The target is a DUF3253 domain-containing protein from Alphaproteobacteria.

Target sequence: MNDNNETTDPAEAPGTAESATTRDPVADAILACLAAAKPGGSASPEDVARTVAEVRRKPSDPPDLWRRYLPAVKQQAISLARAGSIQVLRKGKPVDDPAHVKGIIRYRLPA

Starting nanobody, numbered sequentially along the chain: DVQLQASGGGSVQAGGSLRLSCVASQNISSIPVMGWYRQVPGSQRERVALIYGGGTKYAGSVEGRFTISRDNAKNSIYLQMNNLKPEDSAVYYCRAFSNKPYWGQGTQVTVSS

A model of the two together, with the target as the first chain:
Amino acid sequence: MNDNNETTDPAEAPGTAESATTRDPVADAILACLAAAKPGGSASPEDVARTVAEVRRKPSDPPDLWRRYLPAVKQQAISLARAGSIQVLRKGKPVDDPAHVKGIIRYRLPA
Amino acid sequence: DVQLQASGGGSVQAGGSLRLSCVASQNISSIPVMGWYRQVPGSQRERVALIYGGGTKYAGSVEGRFTISRDNAKNSIYLQMNNLKPEDSAVYYCRAFSNKPYWGQGTQVTVSS
């Protein structure tokens, strides 16, 4: 037993699997997509998923790779919204419970 | 459309440093992902570094030696390349992704033993 395997696996990670919001490629891509939107603007889950696919794609990946990231985008968006890093919008308004929202949604950076 | 102009390549001895620059034609604060790629003749372009939001990502072969950065005021990204090795010799390309990819023209980096 060594400090070994229970410690963070990735030597490149500073000894921790850092919070999903800052080191998670999906979460990072959500924030990048929203930061690139105009002030007060929003992005759809598809817009974000296409950005995630850009960060993660490999040469052999199909053009519709982004579809496979939609569940992960929605999951990470809930986490980010609960942390106050983004807002989940329904009909242009932030929702109180991002985990149980139905219908068409968008994401936005807080004001 | 995004136009990209890469520069800063050149010849250097192993162990040396170079800094690449890429200037974009539009405000890079509106570009979600930018990065550097490199290609040696006969191979596919390989990703070297990405910058997006507050995050960065590096190829394992360059991690710890290369640093990507962004300067929104100059509409530029940079690649600081330290401790260069002969295997880093390649044509380096800047790439931006907004709703589709855009490429700059390449700049040659040559590292001699």

All structures here were computed, and calculation, not measurement, decided whether each change strengthened binding, weakened it or left it alone.

The first candidate made two changes in the nanobody's CDR3, R95→K and N99→R. R95 had formed a salt bridge with target E54, while N99 had no steady contact. Predicted binding was greatly improved, and this became the working design. K95 kept the salt bridge, R99 brushed target D47 and R50, and binder K57 gained a hydrogen bond to the backbone of target V55. A long, positive side chain near the acidic D47 plausibly helped, though the two changes share the credit.

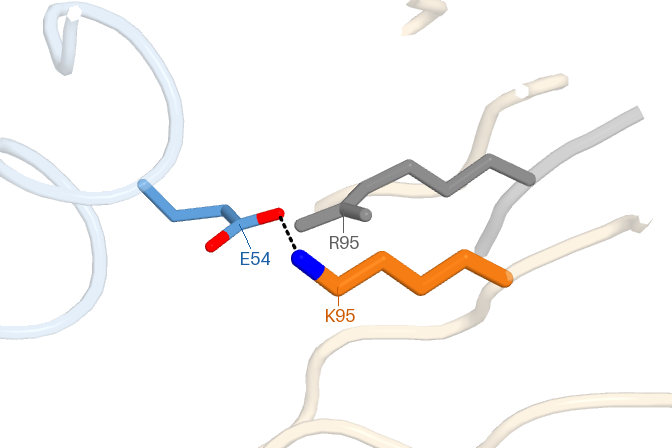
R95→K beside target E54, with the old side chain in gray, the new one in orange and the target in blue. Here and below, any dashes link polar atoms that lie close in one sampled model; the description keeps to bonds found in a majority of the models.

Next came I31→T and P32→A in CDR1. I31 had grazed target A36, and P32 had rested against target C33 and A36. The calculation strongly disfavored the pair and could not place the nanobody reliably. Both changes trimmed nonpolar surface, and losing proline may also have loosened the loop.

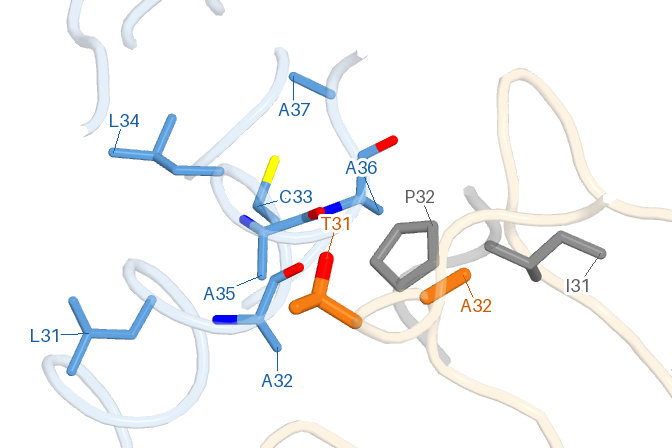
I31→T and P32→A, laid onto the earlier pose, near target residues L31 through A37.

S98→W replaced a CDR3 serine that had no lasting contact with the target. It was predicted to be helpful and was carried forward. The pose shifted and W98 packed against target C33 and D47, although binder R99 now lay near the similarly charged target R106. The broad indole ring probably covered surface that serine could not reach.

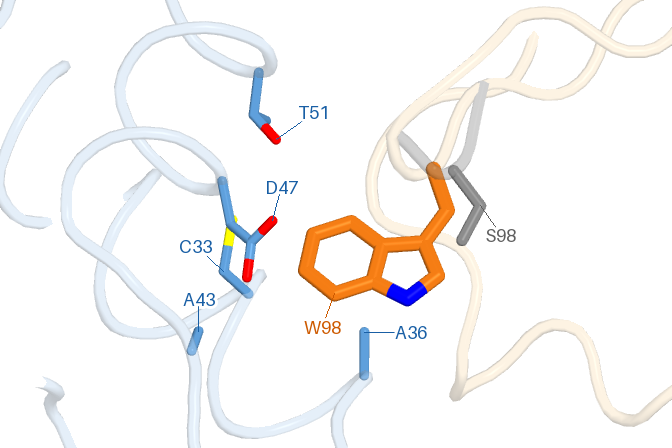
S98→W near target C33, A36, A43, D47 and T51, with the old binder laid onto the new pose.

Another candidate combined P32→W with K95→R, altering the proline against target A36 and the lysine paired with target E54. Predicted binding fell sharply, and no dependable pose emerged. Tryptophan may have been too bulky for the proline's place, but the arginine could also have contributed.

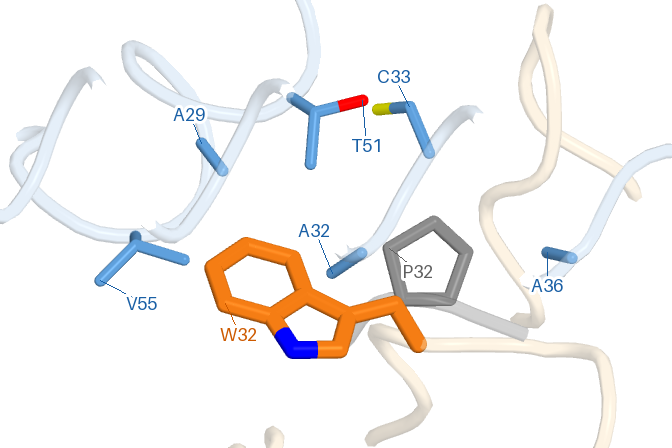
P32→W among target A29, A32, C33, A36, T51 and V55.

P32→F was then paired with Y52→V in CDR2, where the tyrosine had leaned on target V55. This was predicted to be very harmful, and the binding orientation became uncertain. Crowding at binder position 32 and lost reach at 52 were both possible causes.

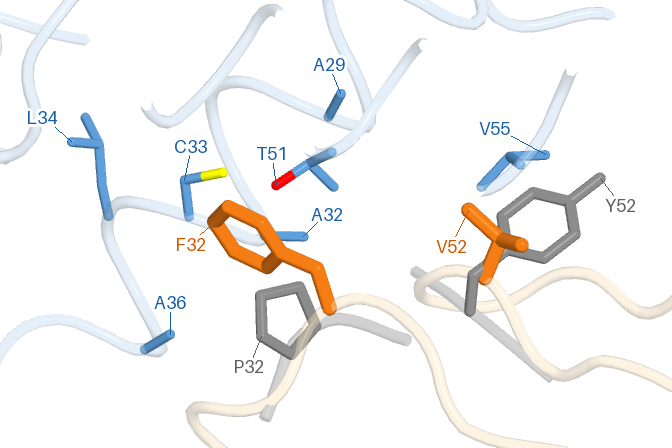
P32→F and Y52→V, laid onto the earlier pose, near target A32, C33, A36, T51 and V55.

V33→F in CDR1 came with G54→F in CDR2. The valine had sat against target E54 and V55, and the glycine had made no steady contact. The calculation came out heavily against them. F33 kept the same partners and F54 grazed target R23, while binder P32 and F97 added packing on target C33 and T51, respectively. These contacts did not explain the loss.

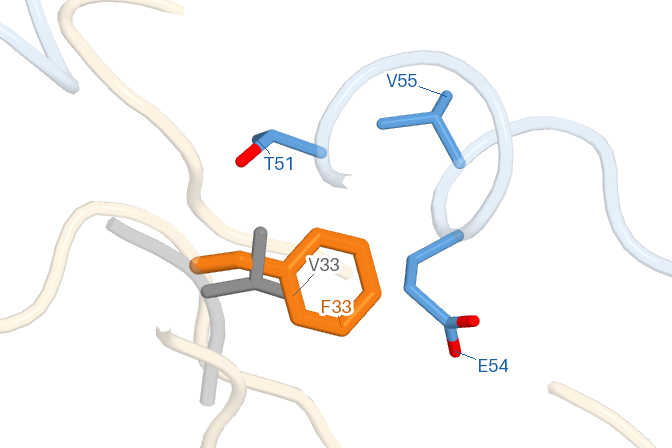
V33→F beside target T51, E54 and V55.

The following candidate put Y52→N together with G54→F, changing the tyrosine on target V55 and the noncontacting glycine. Predicted binding was much reduced. N52 scarcely reached V55, and F54 lay against target D28. Replacing an aromatic ring with a short amide probably left the valine less covered, and a phenyl ring offered nothing to the aspartate's charge.

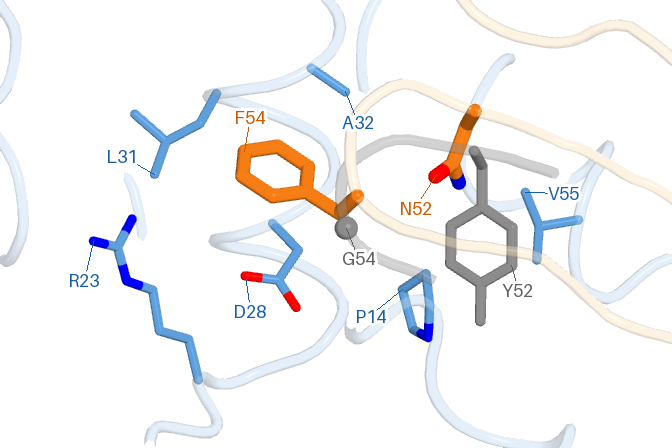
G54→F and Y52→N near target R23, D28, L31, A32 and V55.

V33→F, at the valine touching target E54 and V55, was also tried with G54→S at that same glycine. The pair was strongly disfavored by the calculation. In a shifted pose, F33 kept V55 but lost E54, and S54 skimmed target R23. Binder Q44 picked up target P59, and binder F97 picked up target T51. The larger ring may have displaced the nanobody, although the glycine could have mattered for loop shape.

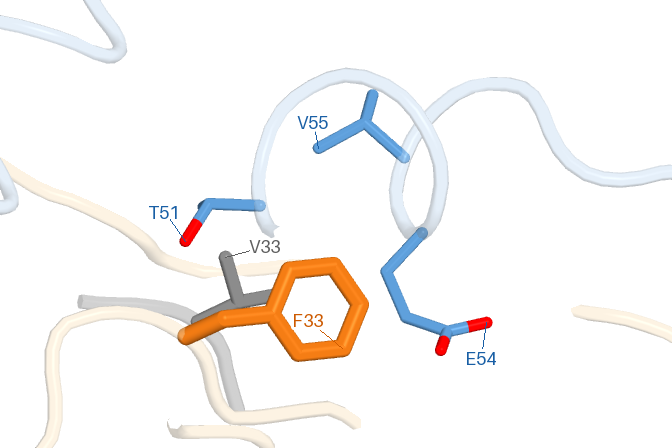
V33→F with target T51, E54 and V55.

S30→H and P32→L replaced two CDR1 residues that had both packed on target A36. A large drop in binding was predicted. The nanobody moved, with L32 settling on target L31 and S85 and H30 just reaching S85. Binder W98 lost target C33 and D47, and binder R99 lost its packing on D47, so the new CDR1 contacts apparently came at the expense of CDR3.

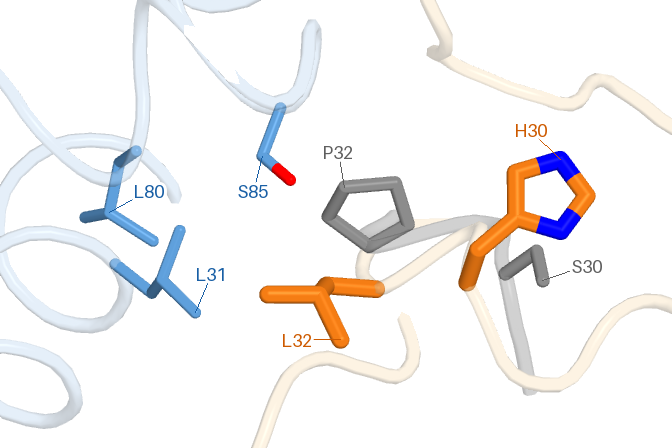
P32→L and S30→H near target L31, L80 and S85, with the old binder laid onto the new pose.

L50→Y changed only a CDR2 leucine resting on target V55. It was predicted to do considerable harm. Y50 hydrogen-bonded to target E54 and packed on E54 and V55, and binder Y52 gained target A29, but binder V33 lost its packing on E54. The ring may have crowded its neighbor, at a cost the new hydrogen bond did not repay.

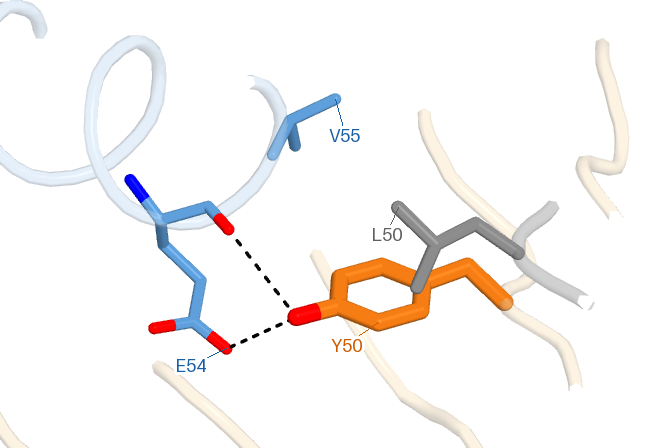
L50→Y beside target E54 and V55.

I28→V and S30→K followed in CDR1, where I28 had no steady contact and S30 had lain against target A36. The calculation favored this candidate, making it the working design. V28 still had no stable partner, and K30 only brushed target A35 and A36. Such light contacts offered no clear explanation, and neither change was tested alone.

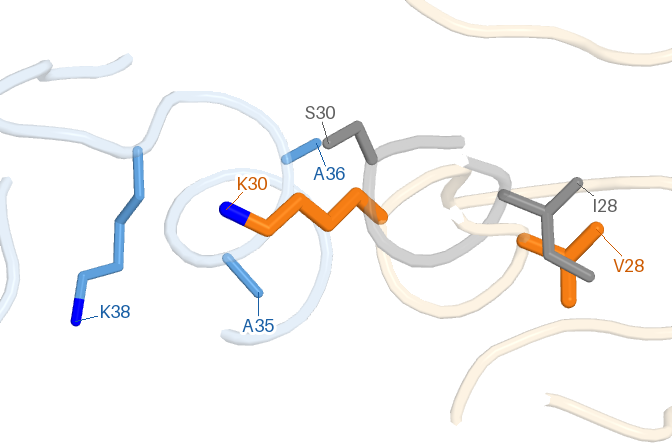
S30→K and I28→V near target A35, A36 and K38.

Y52→N was next combined with K95→R, replacing the ring on target V55 and the lysine bridged to target E54. Predicted binding was far weaker, with no trustworthy pose. Disturbing the partners of two adjacent target residues at once may have undermined that part of the interface.

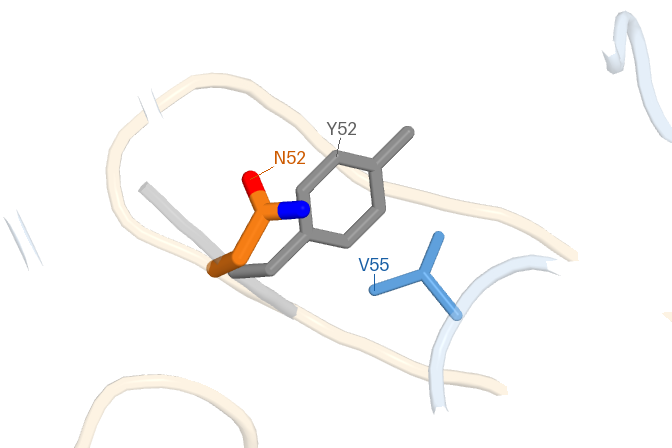
Y52→N beside target V55, with the variant laid onto the earlier pose.

Another pairing was L50→W with K95→R, at the leucine on target V55 and the lysine on target E54. This was heavily disfavored by the calculation. R95 kept the salt bridge, but the pose moved and W50 hardly touched V55. Binder K57 lost its packing and hydrogen bond to V55, and binder R99 lost a hydrogen bond to the backbone of target S42. As with tyrosine, excess bulk at binder position 50 was a likely cause, though here it was not isolated.

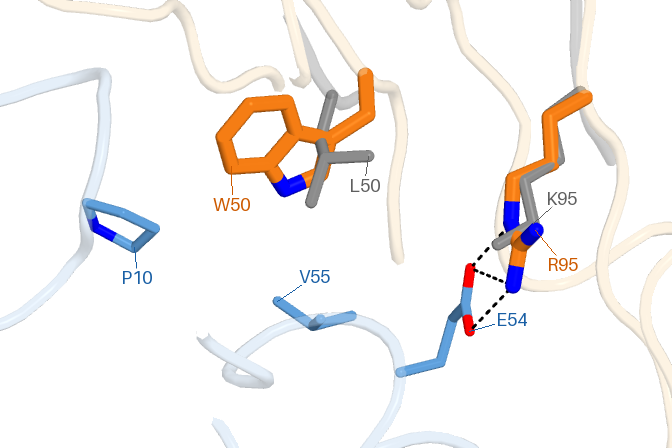
L50→W and K95→R near target P10, E54 and V55.

R99→V was tried by itself. Despite its proximity to target R106, the arginine had hydrogen-bonded to the backbone of target S42, and had both packed and formed a salt bridge with target D47. Predicted binding dropped steeply, and the nanobody could not be placed with confidence. Valine can supply neither the charge nor the side-chain hydrogen bond, which suggests these outweighed any repulsion from R106.

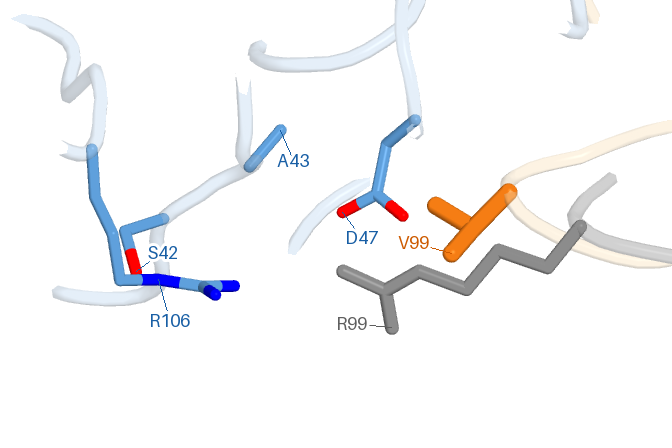
R99→V among target S42, A43, D47 and R106.

P32→S was then joined by F97→L in CDR3. The proline had touched target A32 and A36, and the phenylalanine had lain across target R50, T51 and E54. The combination was predicted to be highly damaging and gave no reliable pose. Giving up both rings probably removed too much rigidity and packing surface.

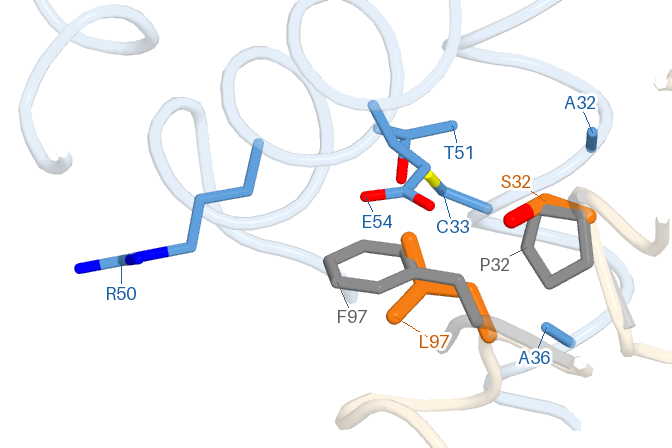
F97→L and P32→S, laid onto the earlier pose, near target A32, A36, R50, T51 and E54.

A59→D altered a CDR2 residue without steady contacts, while F97→V shortened the side chain on target R50, T51 and E54. Predicted binding was greatly reduced. D59 found no partner, and V97 retained only E54 in a shifted pose. Binder V33 lost its packing on E54, and binder Y52 and K57 lost theirs on target V55. The missing ring seemed the likelier cause, since a flat face can span several side chains along a helix.

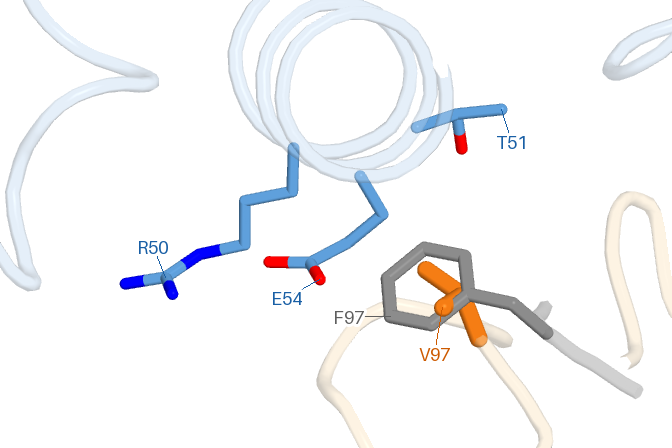
F97→V beside target R50, T51 and E54.

V33→L slightly lengthened the CDR1 side chain on target E54 and V55. It was predicted to be harmful, though less so than the pairs containing V33→F. L33 kept those partners and added target T51, and binder Y52 gained target D28, but binder R99 lost its hydrogen bond to target S42. Even this small enlargement may have nudged CDR3 out of position.

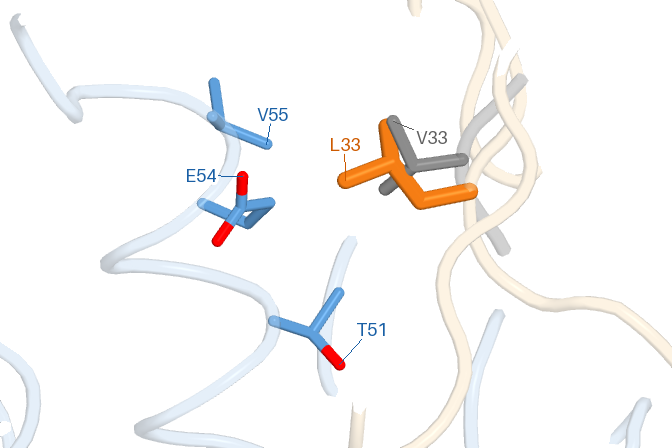
V33→L beside target T51, E54 and V55.

The best design overall carried I28→V, S30→K, R95→K, S98→W and N99→R. It had a confidently modelled interface and was strongly favored over the starting nanobody by the calculation.

Final sequence: DVQLQASGGGSVQAGGSLRLSCVASQNVSKIPVMGWYRQVPGSQRERVALIYGGGTKYAGSVEGRFTISRDNAKNSIYLQMNNLKPEDSAVYYCKAFWRKPYWGQGTQVTVSS

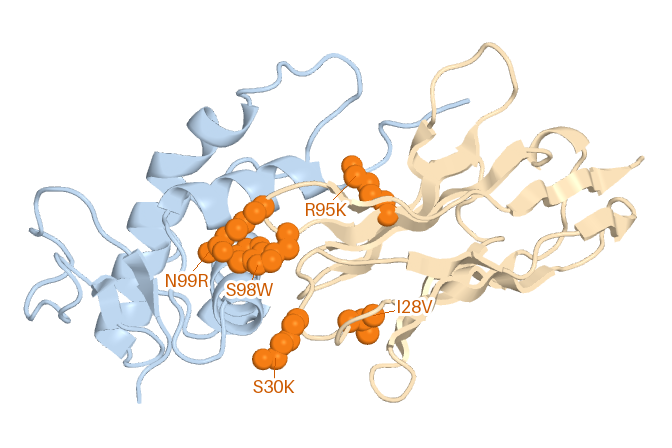
The final complex, with the target in pale blue, the binder in pale orange and the side chains that differ from the start as orange spheres.

For this target, the predictions favor a CDR3 that pairs positive charges with broad rings. Binder K95 meets target E54, and binder R99 meets target D47 and the backbone of S42. Between them, F97 covers target R50, T51 and E54, while W98 covers target C33, A36 and D47. Target V55 is the other focus, with binder V33, L50, Y52 and K57 packed around it, and binder K57 and framework R47 hydrogen-bonded to its backbone. Binder P32 fits against target A32 and A36.

The predictions favor keeping compact aliphatic residues at binder positions 33 and 50, where larger ones added contacts in some candidates yet always lowered predicted binding. They also argue against stripping the arginine from position 99. Replacing P32 or G54, shrinking Y52 or F97, and returning K95 to arginine all look best avoided, with the caveat that each was only tried alongside another change.